Nanobody mutations against a Robiginitomaculum toxin

The starting design is a nanobody whose three binding loops, CDR1, CDR2 and CDR3, rest against helices and a strand of a toxin from Robiginitomaculum sp. All structures and binding effects described here are predicted by computation, and none is an experimental result.

Target sequence, possibly one domain of the toxin: MVLNLKISDYAKSQIKGIADYGRKHWGELQSDEYVNDLFGVLEMLQQYPNAGRLFEYDWAHFVNEKIYLFPNNSHQIFYLVSENAVEIIAIGGSWQLPENVLP

Starting binder sequence: DVQLVESGGGLVQAGGSLGLSCAASGTIAKYNEMGWYRQAPGKQREMVATSNTSGYIDYADSAKGRFTISRDNAKNTVYLQMNSLKPEDTAVYYCNYEPLGGAAAGAEYWGQGTQVTVSS

The predicted pose of the binder on its target:
């Protein structure tokens, strides 16, 4: 069963930032390849929504939802899983603290 | 660059149906979102329905159950089937395209709009 892929507005802006950074530093072709590979990972999460691990904060309570985290090379992908969709809620650099990547 | 060609608007009586079509051409990002927005006189433009290349569809509450968005990824074309039309659906309907990658990531492209008029 393949879930739909929802991308939040916040995550869309982060993907734009990744694409912009790549164009500036590596050129358009390599940036496009990186972003296409990133979407390939997002599509894999549609097929295997449990591939990520549950995300936890040491000092914070999130009472609301189970947030999943999947690492991908230089980035980390935060997402929710519902009955009908995988929702990408944030994407940030793997060097960043999760609380600085999440909305 | 990207160009949007809209078609399918017109005049219809309440209870009737119309289909809208929007084809995107030019440099089209592999991953994108397309959809339909509308603007009635004196009102702000509002989302009607959107569809992304990965299968997610979103509808405004006013459209649920009456309107169906579909897309043909091979043709970069999005369709809106509007059934059970009401006078409140009268508006200019705009096609929207948002690339999610590529040089234009995050840009918004809009069609010229097509008038839909529903008479009582």
């Amino acid at each position: 069963m393949v879930l739909n892929l929802k991308i939040s507005d916040y995550a869309k802006s982060q993907i734009k930032g990744i694409a912009d950074y790549g164009r500036k530093h590596w050129g358009e072709l390599q940036s496009d390849e990186y972003v296409n590979d990133l979407f390939g990972v997002l599509e894999m999460l549609q097929q295997y929504p449990n591939a990520g691990r549950l995300f936890e904060y040491d000092w914070a309570h999130f009472v609301n939802e189970k947030i999943y985290l999947f690492p991908n090379n230089s980035h980390q992908i935060f997402y929710l899983v519902s009955e009908n969709a995988v929702e990408i809620i944030a994407i940030g650099g793997s060097w960043q603290l999760p609380e600085n990547v999440l909305p | 660059d990207v160009q949007l060609v809209e078609s399918g608007g017109g005049l219809v009586q309440a209870g009737g149906s119309l289909g809208l079509s929007c084809a995107a051409s030019g440099t089209i990002a592999k991953y994108n979102e397309m959809g339909w927005y509308r603007q009635a006189p004196g009102k702000q433009r509002e989302m009607v329905a959107t569809s992304n290349t990965s299968g997610y569809i979103d509808y405004a509450d006013s459209a649920k159950g009456r309107f169906t968005i579909s897309r043909d990824n091979a043709k970069n074309t999005v369709y809106l089937q509007m059934n059970s039309l009401k006078p409140e659906d009268t508006a200019v309907y705009y096609c929207n395209y948002e690339p999610l990658g590529g040089a234009a990531a995050g840009a918004e492209y809009w069609g010229q709009g097509t008038q839909v008029t529903v008479s009582s």

Residues are numbered sequentially along each chain, without an antibody numbering scheme. In the binder's CDR1, Tyr31 lies against target Phe39 and Glu43 and hydrogen-bonds to the latter. In CDR2, Asn52 hydrogen-bonds to the backbone of target Leu5, Ser54 touches target Leu5 and Gln46, and Tyr56 covers the target strand from Asn4 to Lys6. Binder Glu33 and Glu98 both form salt bridges with target Lys12. In CDR3, Leu100 sits against target Lys12 and Phe39, and the backbone of Ala103 hydrogen-bonds to target Arg23. Each mutant is made from the best design so far and compared with it.

Asparagine in place of binder Ala105, in CDR3, is predicted to be damaging. The alanine only grazes target Lys16 and Ala19, and the asparagine finds no lasting partner. Binder Glu98 gains a salt bridge to target Lys16, but a polar side chain with nothing to bond to may suit this spot poorly.

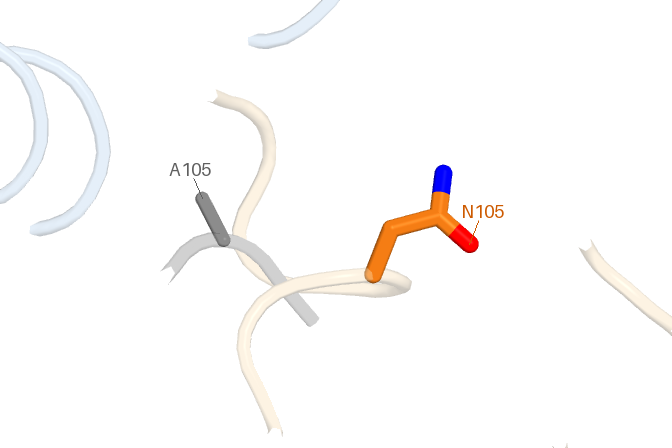
Asparagine in place of binder Ala105, with the old binder overlaid on the new pose and no target residue near enough to draw; close-ups show old side chains in gray, new ones in orange and target residues in blue. Here and below, any dashes link polar atoms that lie close in one sampled model; some don't hold up in repeat predictions, and the text doesn't count them.

The calculation disfavors glutamate in place of binder Asn52, in CDR2. The hydrogen bond to the backbone of target Leu5 gives way to a salt bridge with target Lys12, and the pose shifts. Binder Glu98 switches from target Lys12 to Lys16, while binder Gly102 gains a backbone bond to target Asp32. A third acid near one lysine probably competes with the other two, and a carboxylate cannot donate a hydrogen bond as an amide can.

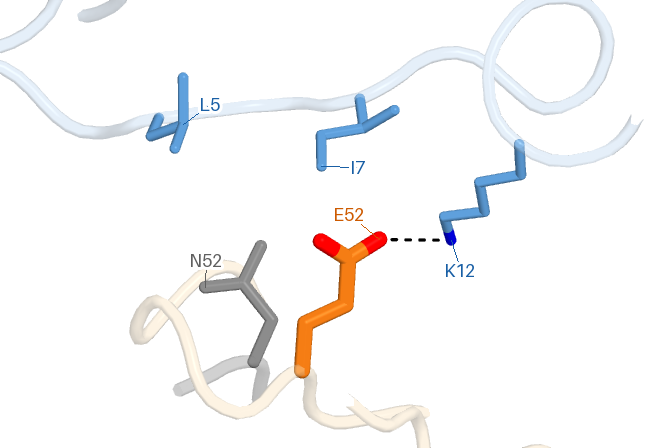
Glutamate in place of binder Asn52, with target Leu5, Ile7 and Lys12.

Proline in place of binder Ala105 is predicted to be tolerated. Its ring settles against target Ile15 and Ala19, more closely engaged than the alanine, yet brings no net gain. A compact nonpolar residue seems sufficient here, and the alanine stays.

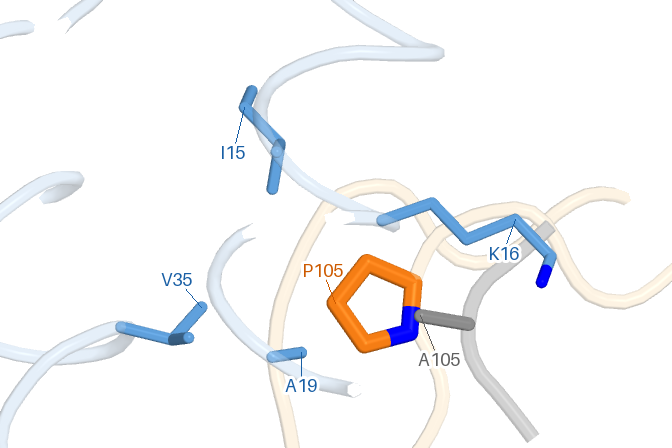
Proline in place of binder Ala105, with target Ile15, Lys16, Ala19 and Val35.

Phenylalanine in place of binder Tyr31, in CDR1, is favored by the calculation. The ring still lies on target Phe39 and Glu43, while the hydrogen bond to Glu43 disappears with the hydroxyl. That bond is evidently dispensable, though the contacts do not explain the gain. This mutant becomes the best design so far.

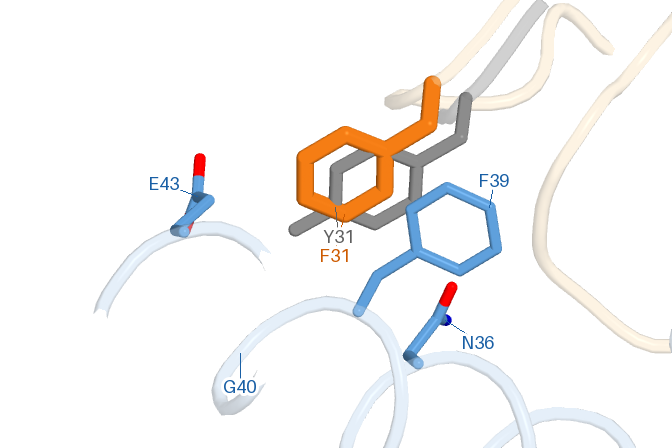
Phenylalanine in place of binder Tyr31, with target Asn36, Phe39, Gly40 and Glu43.

Valine in place of binder Phe31 is predicted to be severely damaging. The calculation can no longer place the nanobody reliably. A short, branched side chain presumably cannot cover target Phe39 and Glu43 as the ring does.

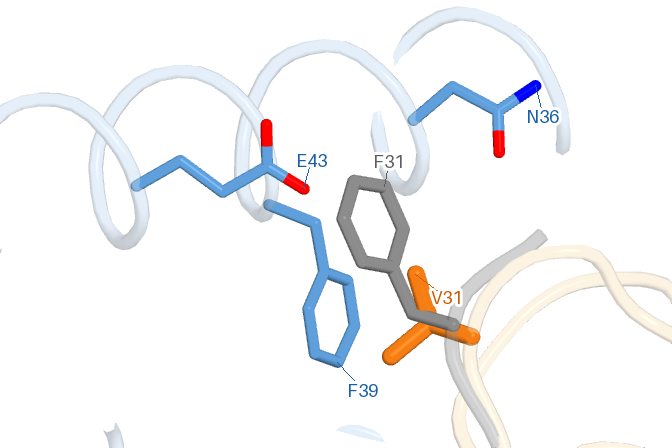
Valine in place of binder Phe31, with target Asn36, Phe39 and Glu43.

With leucine in place of binder Ser54, in CDR2, the predicted effect is advantageous. Serine touches and hydrogen-bonds to target Leu5. Leucine pairs backbone to backbone with that residue, reaches target Phe39 and Gln46 with its side chain, and makes a backbone bond to Gln46. The longer reach plausibly helps. Elsewhere, binder Tyr56 loses a hydrogen bond to target Lys6, and binder Ala103 trades its packing against target Arg23 and Ser31 for Glu28. Leu54 joins Phe31 in the best design so far.

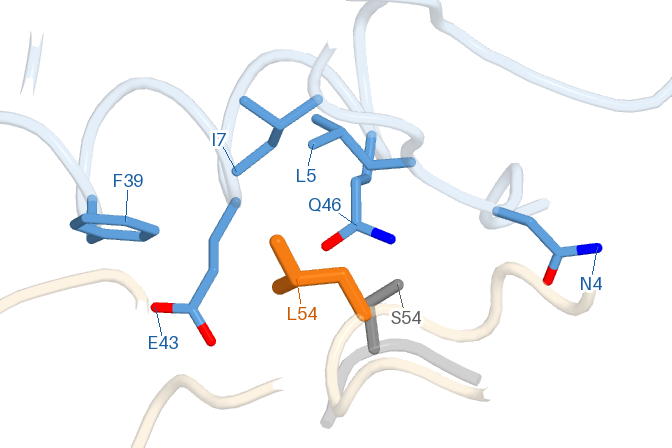
Leucine in place of binder Ser54, with target Asn4, Leu5, Ile7, Phe39, Glu43 and Gln46.

Leucine in place of binder Phe31 is strongly disfavored. It keeps target Phe39 but leaves Glu43 for Ile7. A few contacts appear elsewhere, but binder Glu98 loses its salt bridge to target Lys12 and binder Leu100 comes off target Phe39. Together with the valine result, this suggests that the site needs a flat ring and that hydrophobicity alone is not enough.

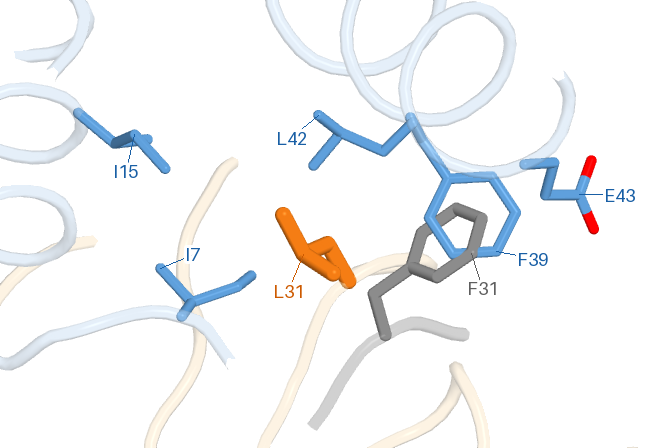
Leucine in place of binder Phe31, with target Ile7, Ile15, Phe39, Leu42 and Glu43.

Proline in place of binder Leu100, in CDR3, is predicted to do heavy damage. No dependable binding arrangement emerges. Leucine spans target Lys12 and Phe39, whereas proline has less reach and also constrains the backbone, and either could be responsible.

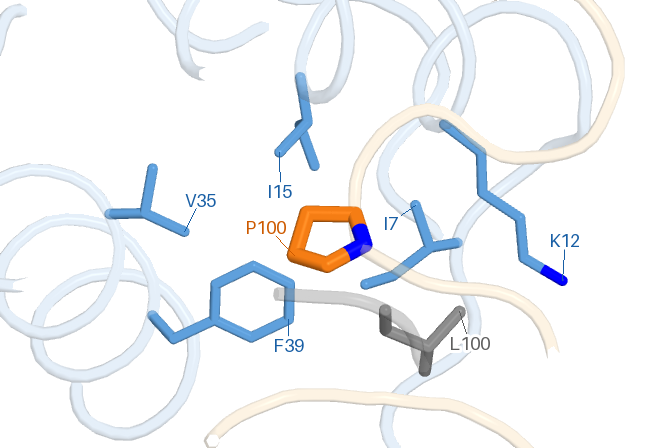
Proline in place of binder Leu100, with target Ile7, Lys12, Ile15, Val35 and Phe39.

The calculation strongly disfavors valine in place of binder Gly55, in CDR2. Glycine just brushes target Asn4, and valine adds only a faint touch on target Gln46, while binder Leu54 shifts its packing from Gln46 to target Glu43. These small changes hardly explain so large a loss. The loop may need a backbone conformation that glycine adopts easily and valine resists.

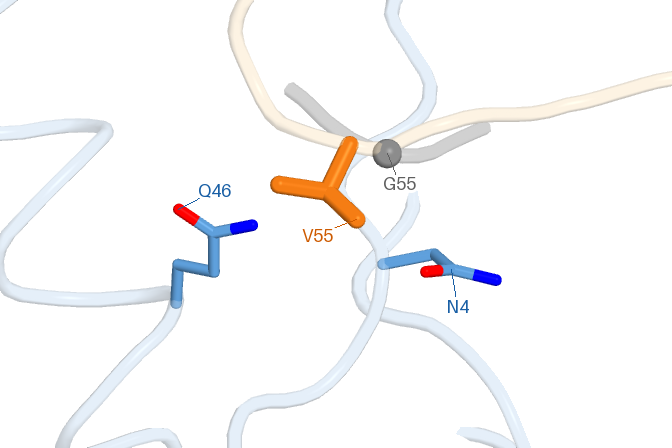
Valine in place of binder Gly55, with target Asn4 and Gln46.

Glycine in place of binder Leu100 is predicted to be very damaging. With no side chain to span target Lys12 and Phe39, the nanobody's position becomes uncertain. Since flexible glycine and rigid proline both fare badly, the missing leucine side chain is the likelier common cause.

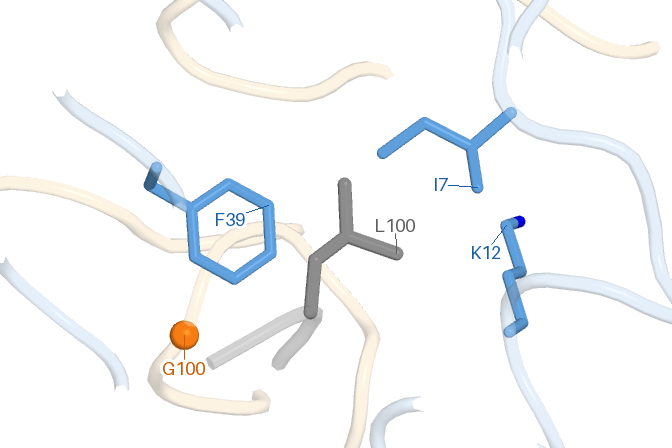
Glycine in place of binder Leu100, with target Ile7, Lys12 and Phe39.

Valine in place of binder Pro99, in CDR3, is predicted to be highly advantageous. Neither residue makes steady contact with the target, but further along the loop binder Ala103 now nestles against target Arg23, Ser31 and Asp32. Releasing the proline's backbone constraint may let CDR3 seat itself better, showing how a residue can matter without touching the target. The best design so far now carries Phe31, Leu54 and Val99.

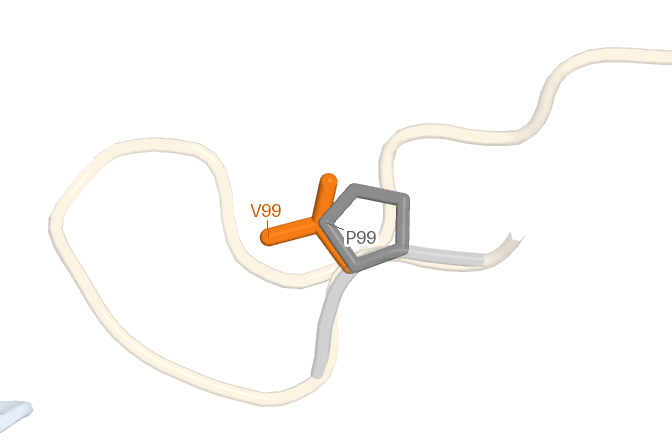
Valine in place of binder Pro99, with no target residue near enough to draw.

Leucine in place of binder Gly102, in CDR3, is heavily disfavored by the calculation. The glycine's backbone hydrogen-bonds to target Asn36, and the mutant yields no trustworthy pose. The loop probably runs too close to the target helix to admit a bulky side chain.

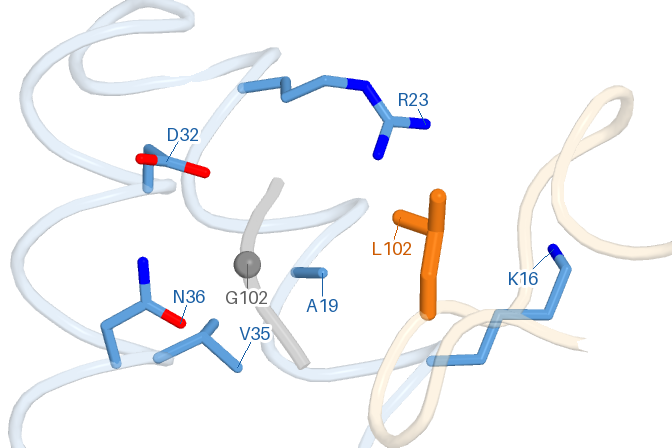
Leucine in place of binder Gly102, overlaid on the earlier design's pose, with target Lys16, Ala19, Arg23, Asp32, Val35 and Asn36.

For valine in place of binder Gly101, also in CDR3, the predicted damage is large. Glycine skims target Val35, Asn36 and Phe39, while valine presses on Val35 and Phe39. Binder Leu100 loses target Phe39, binder Glu98 stops packing against target Lys12, and binder Phe31 moves from target Glu43 to Leu5 and Ile7. The branched side chain seems to win its contacts by displacing more valuable ones.

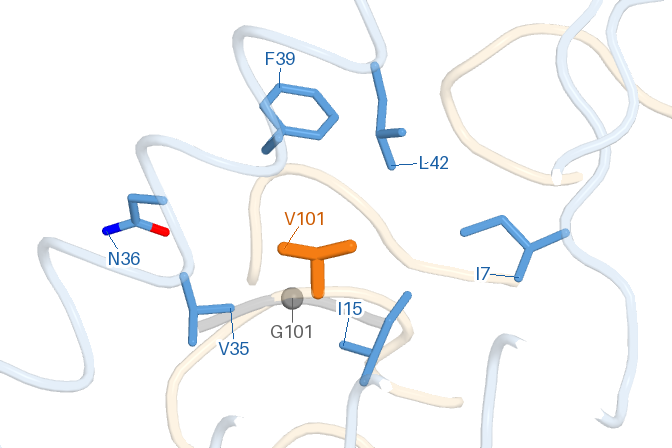
Valine in place of binder Gly101, with target Ile7, Ile15, Val35, Asn36, Phe39 and Leu42.

Tyrosine in place of binder Phe31, restoring the original residue, is predicted to be tolerated. The ring holds target Phe39 and Glu43, adds Asn36 and recovers the hydrogen bond to Glu43, with no net benefit. Phenylalanine stays, although its earlier advantage does not reappear in this background.

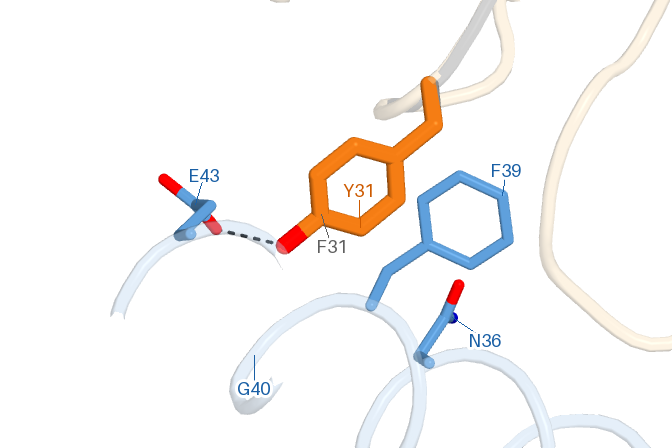
Tyrosine in place of binder Phe31, with target Asn36, Phe39, Gly40 and Glu43.

Serine in place of binder Tyr56, in CDR2, is disfavored. Tyrosine covers target Asn4, Leu5, Lys6 and Ala85, of which serine reaches only Lys6, and binder Leu54 also loses its packing against target Gln46. This strand surface appears to reward a broad side chain.

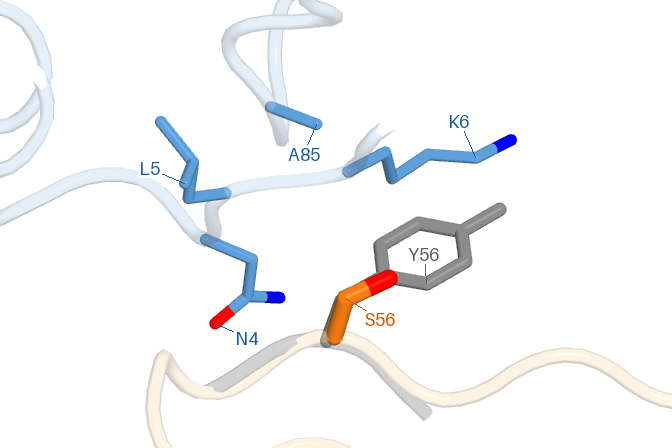
Serine in place of binder Tyr56, with target Asn4, Leu5, Lys6 and Ala85.

Phenylalanine in place of binder Gly102 is predicted to be severely damaging. The backbone bond to target Asn36 disappears, and the ring makes only glancing contact with target Asp32 and Val35. Binder Ala103 stops packing against target Ser31 and Asp32, as does binder Glu98 against target Lys12. As with leucine, bulk probably pushes the loop off the helix.

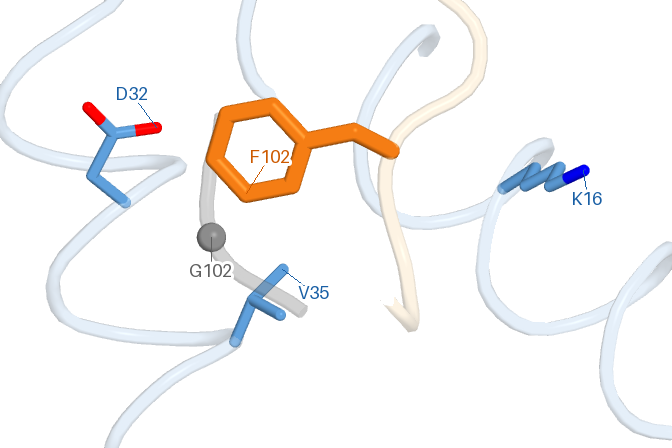
Phenylalanine in place of binder Gly102, with the old binder overlaid on the new pose and target Lys16, Asp32 and Val35 drawn.

The calculation is indifferent to tryptophan in place of binder Phe31. Like tyrosine, it rests on target Asn36, Phe39 and Glu43 and hydrogen-bonds to Glu43. All three aromatic residues therefore seem to fit, and phenylalanine is retained.

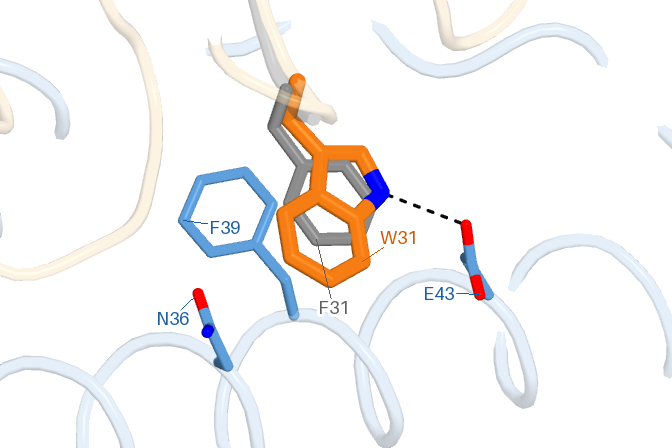
Tryptophan in place of binder Phe31, with target Asn36, Phe39 and Glu43.

Asparagine in place of binder Leu54 is predicted to be tolerated. The backbone bonds to target Leu5 and Gln46 survive, as does packing against Leu5. Leucine's packing against target Phe39, Glu43 and Gln46 is exchanged for hydrogen bonds to the latter two. Binder Tyr56 loses target Asn4 and Ala85, while binder Ala105 gains target Ile15. The site apparently accepts polar or nonpolar side chains of this size, and leucine stays.

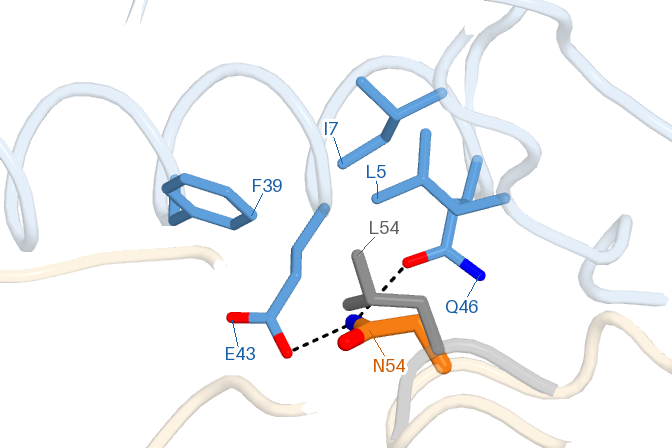
Asparagine in place of binder Leu54, with target Leu5, Ile7, Phe39, Glu43 and Gln46.

Asparagine in place of binder Gly101 is neither favored nor disfavored. It turns glycine's light contacts into a hydrogen bond with target Asn36 and packing against target Phe39. Binder Gly55 gains a backbone bond to target Asn4, and binder Leu100 loses target Lys12 but, unlike in the valine mutant, keeps Phe39. Some side chains evidently fit here, so valine's problem may be its branching next to the backbone. Glycine is kept.

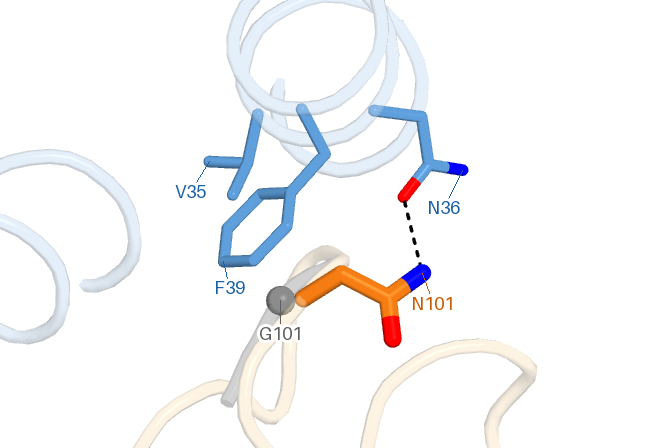
Asparagine in place of binder Gly101, with target Val35, Asn36 and Phe39.

The best design overall has phenylalanine in place of Tyr31, leucine in place of Ser54 and valine in place of Pro99. The calculation favors it over the starting design by a wide margin and models its interface with confidence.

Final binder sequence: DVQLVESGGGLVQAGGSLGLSCAASGTIAKFNEMGWYRQAPGKQREMVATSNTLGYIDYADSAKGRFTISRDNAKNTVYLQMNSLKPEDTAVYYCNYEVLGGAAAGAEYWGQGTQVTVSS

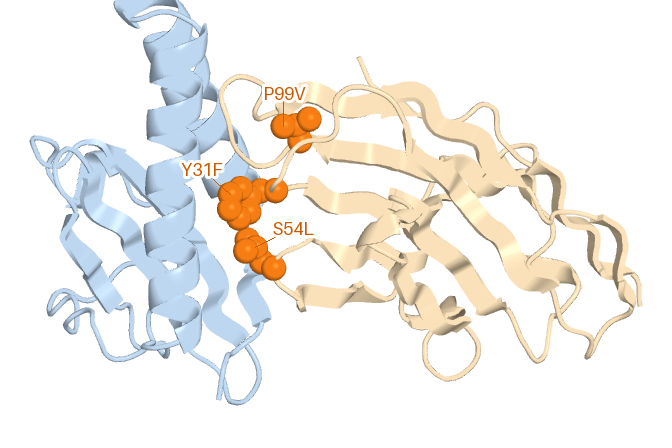
The whole final complex, with the target in pale blue, the binder in pale orange and the side chains that differ from the start as orange spheres.

The predictions favor a binder that surrounds target Phe39, with an aromatic ring at binder position 31 and leucine at 100 reaching across to target Lys12. That lysine pairs with binder Glu33 and Glu98. Along the target strand, they favor asparagine at binder position 52, leucine or asparagine at 54, glycine at 55 and a broad tyrosine at 56. In CDR3 they prefer valine to proline at 99, glycine or asparagine at 101, glycine at 102, and alanine or proline at 105, with binder Ala103 lying against target Arg23, Ser31 and Asp32. They argue against aliphatic residues at binder position 31, another acid at 52, valine at 55 or 101, shorter side chains at 56 or 100, bulk at 102 and asparagine at 105.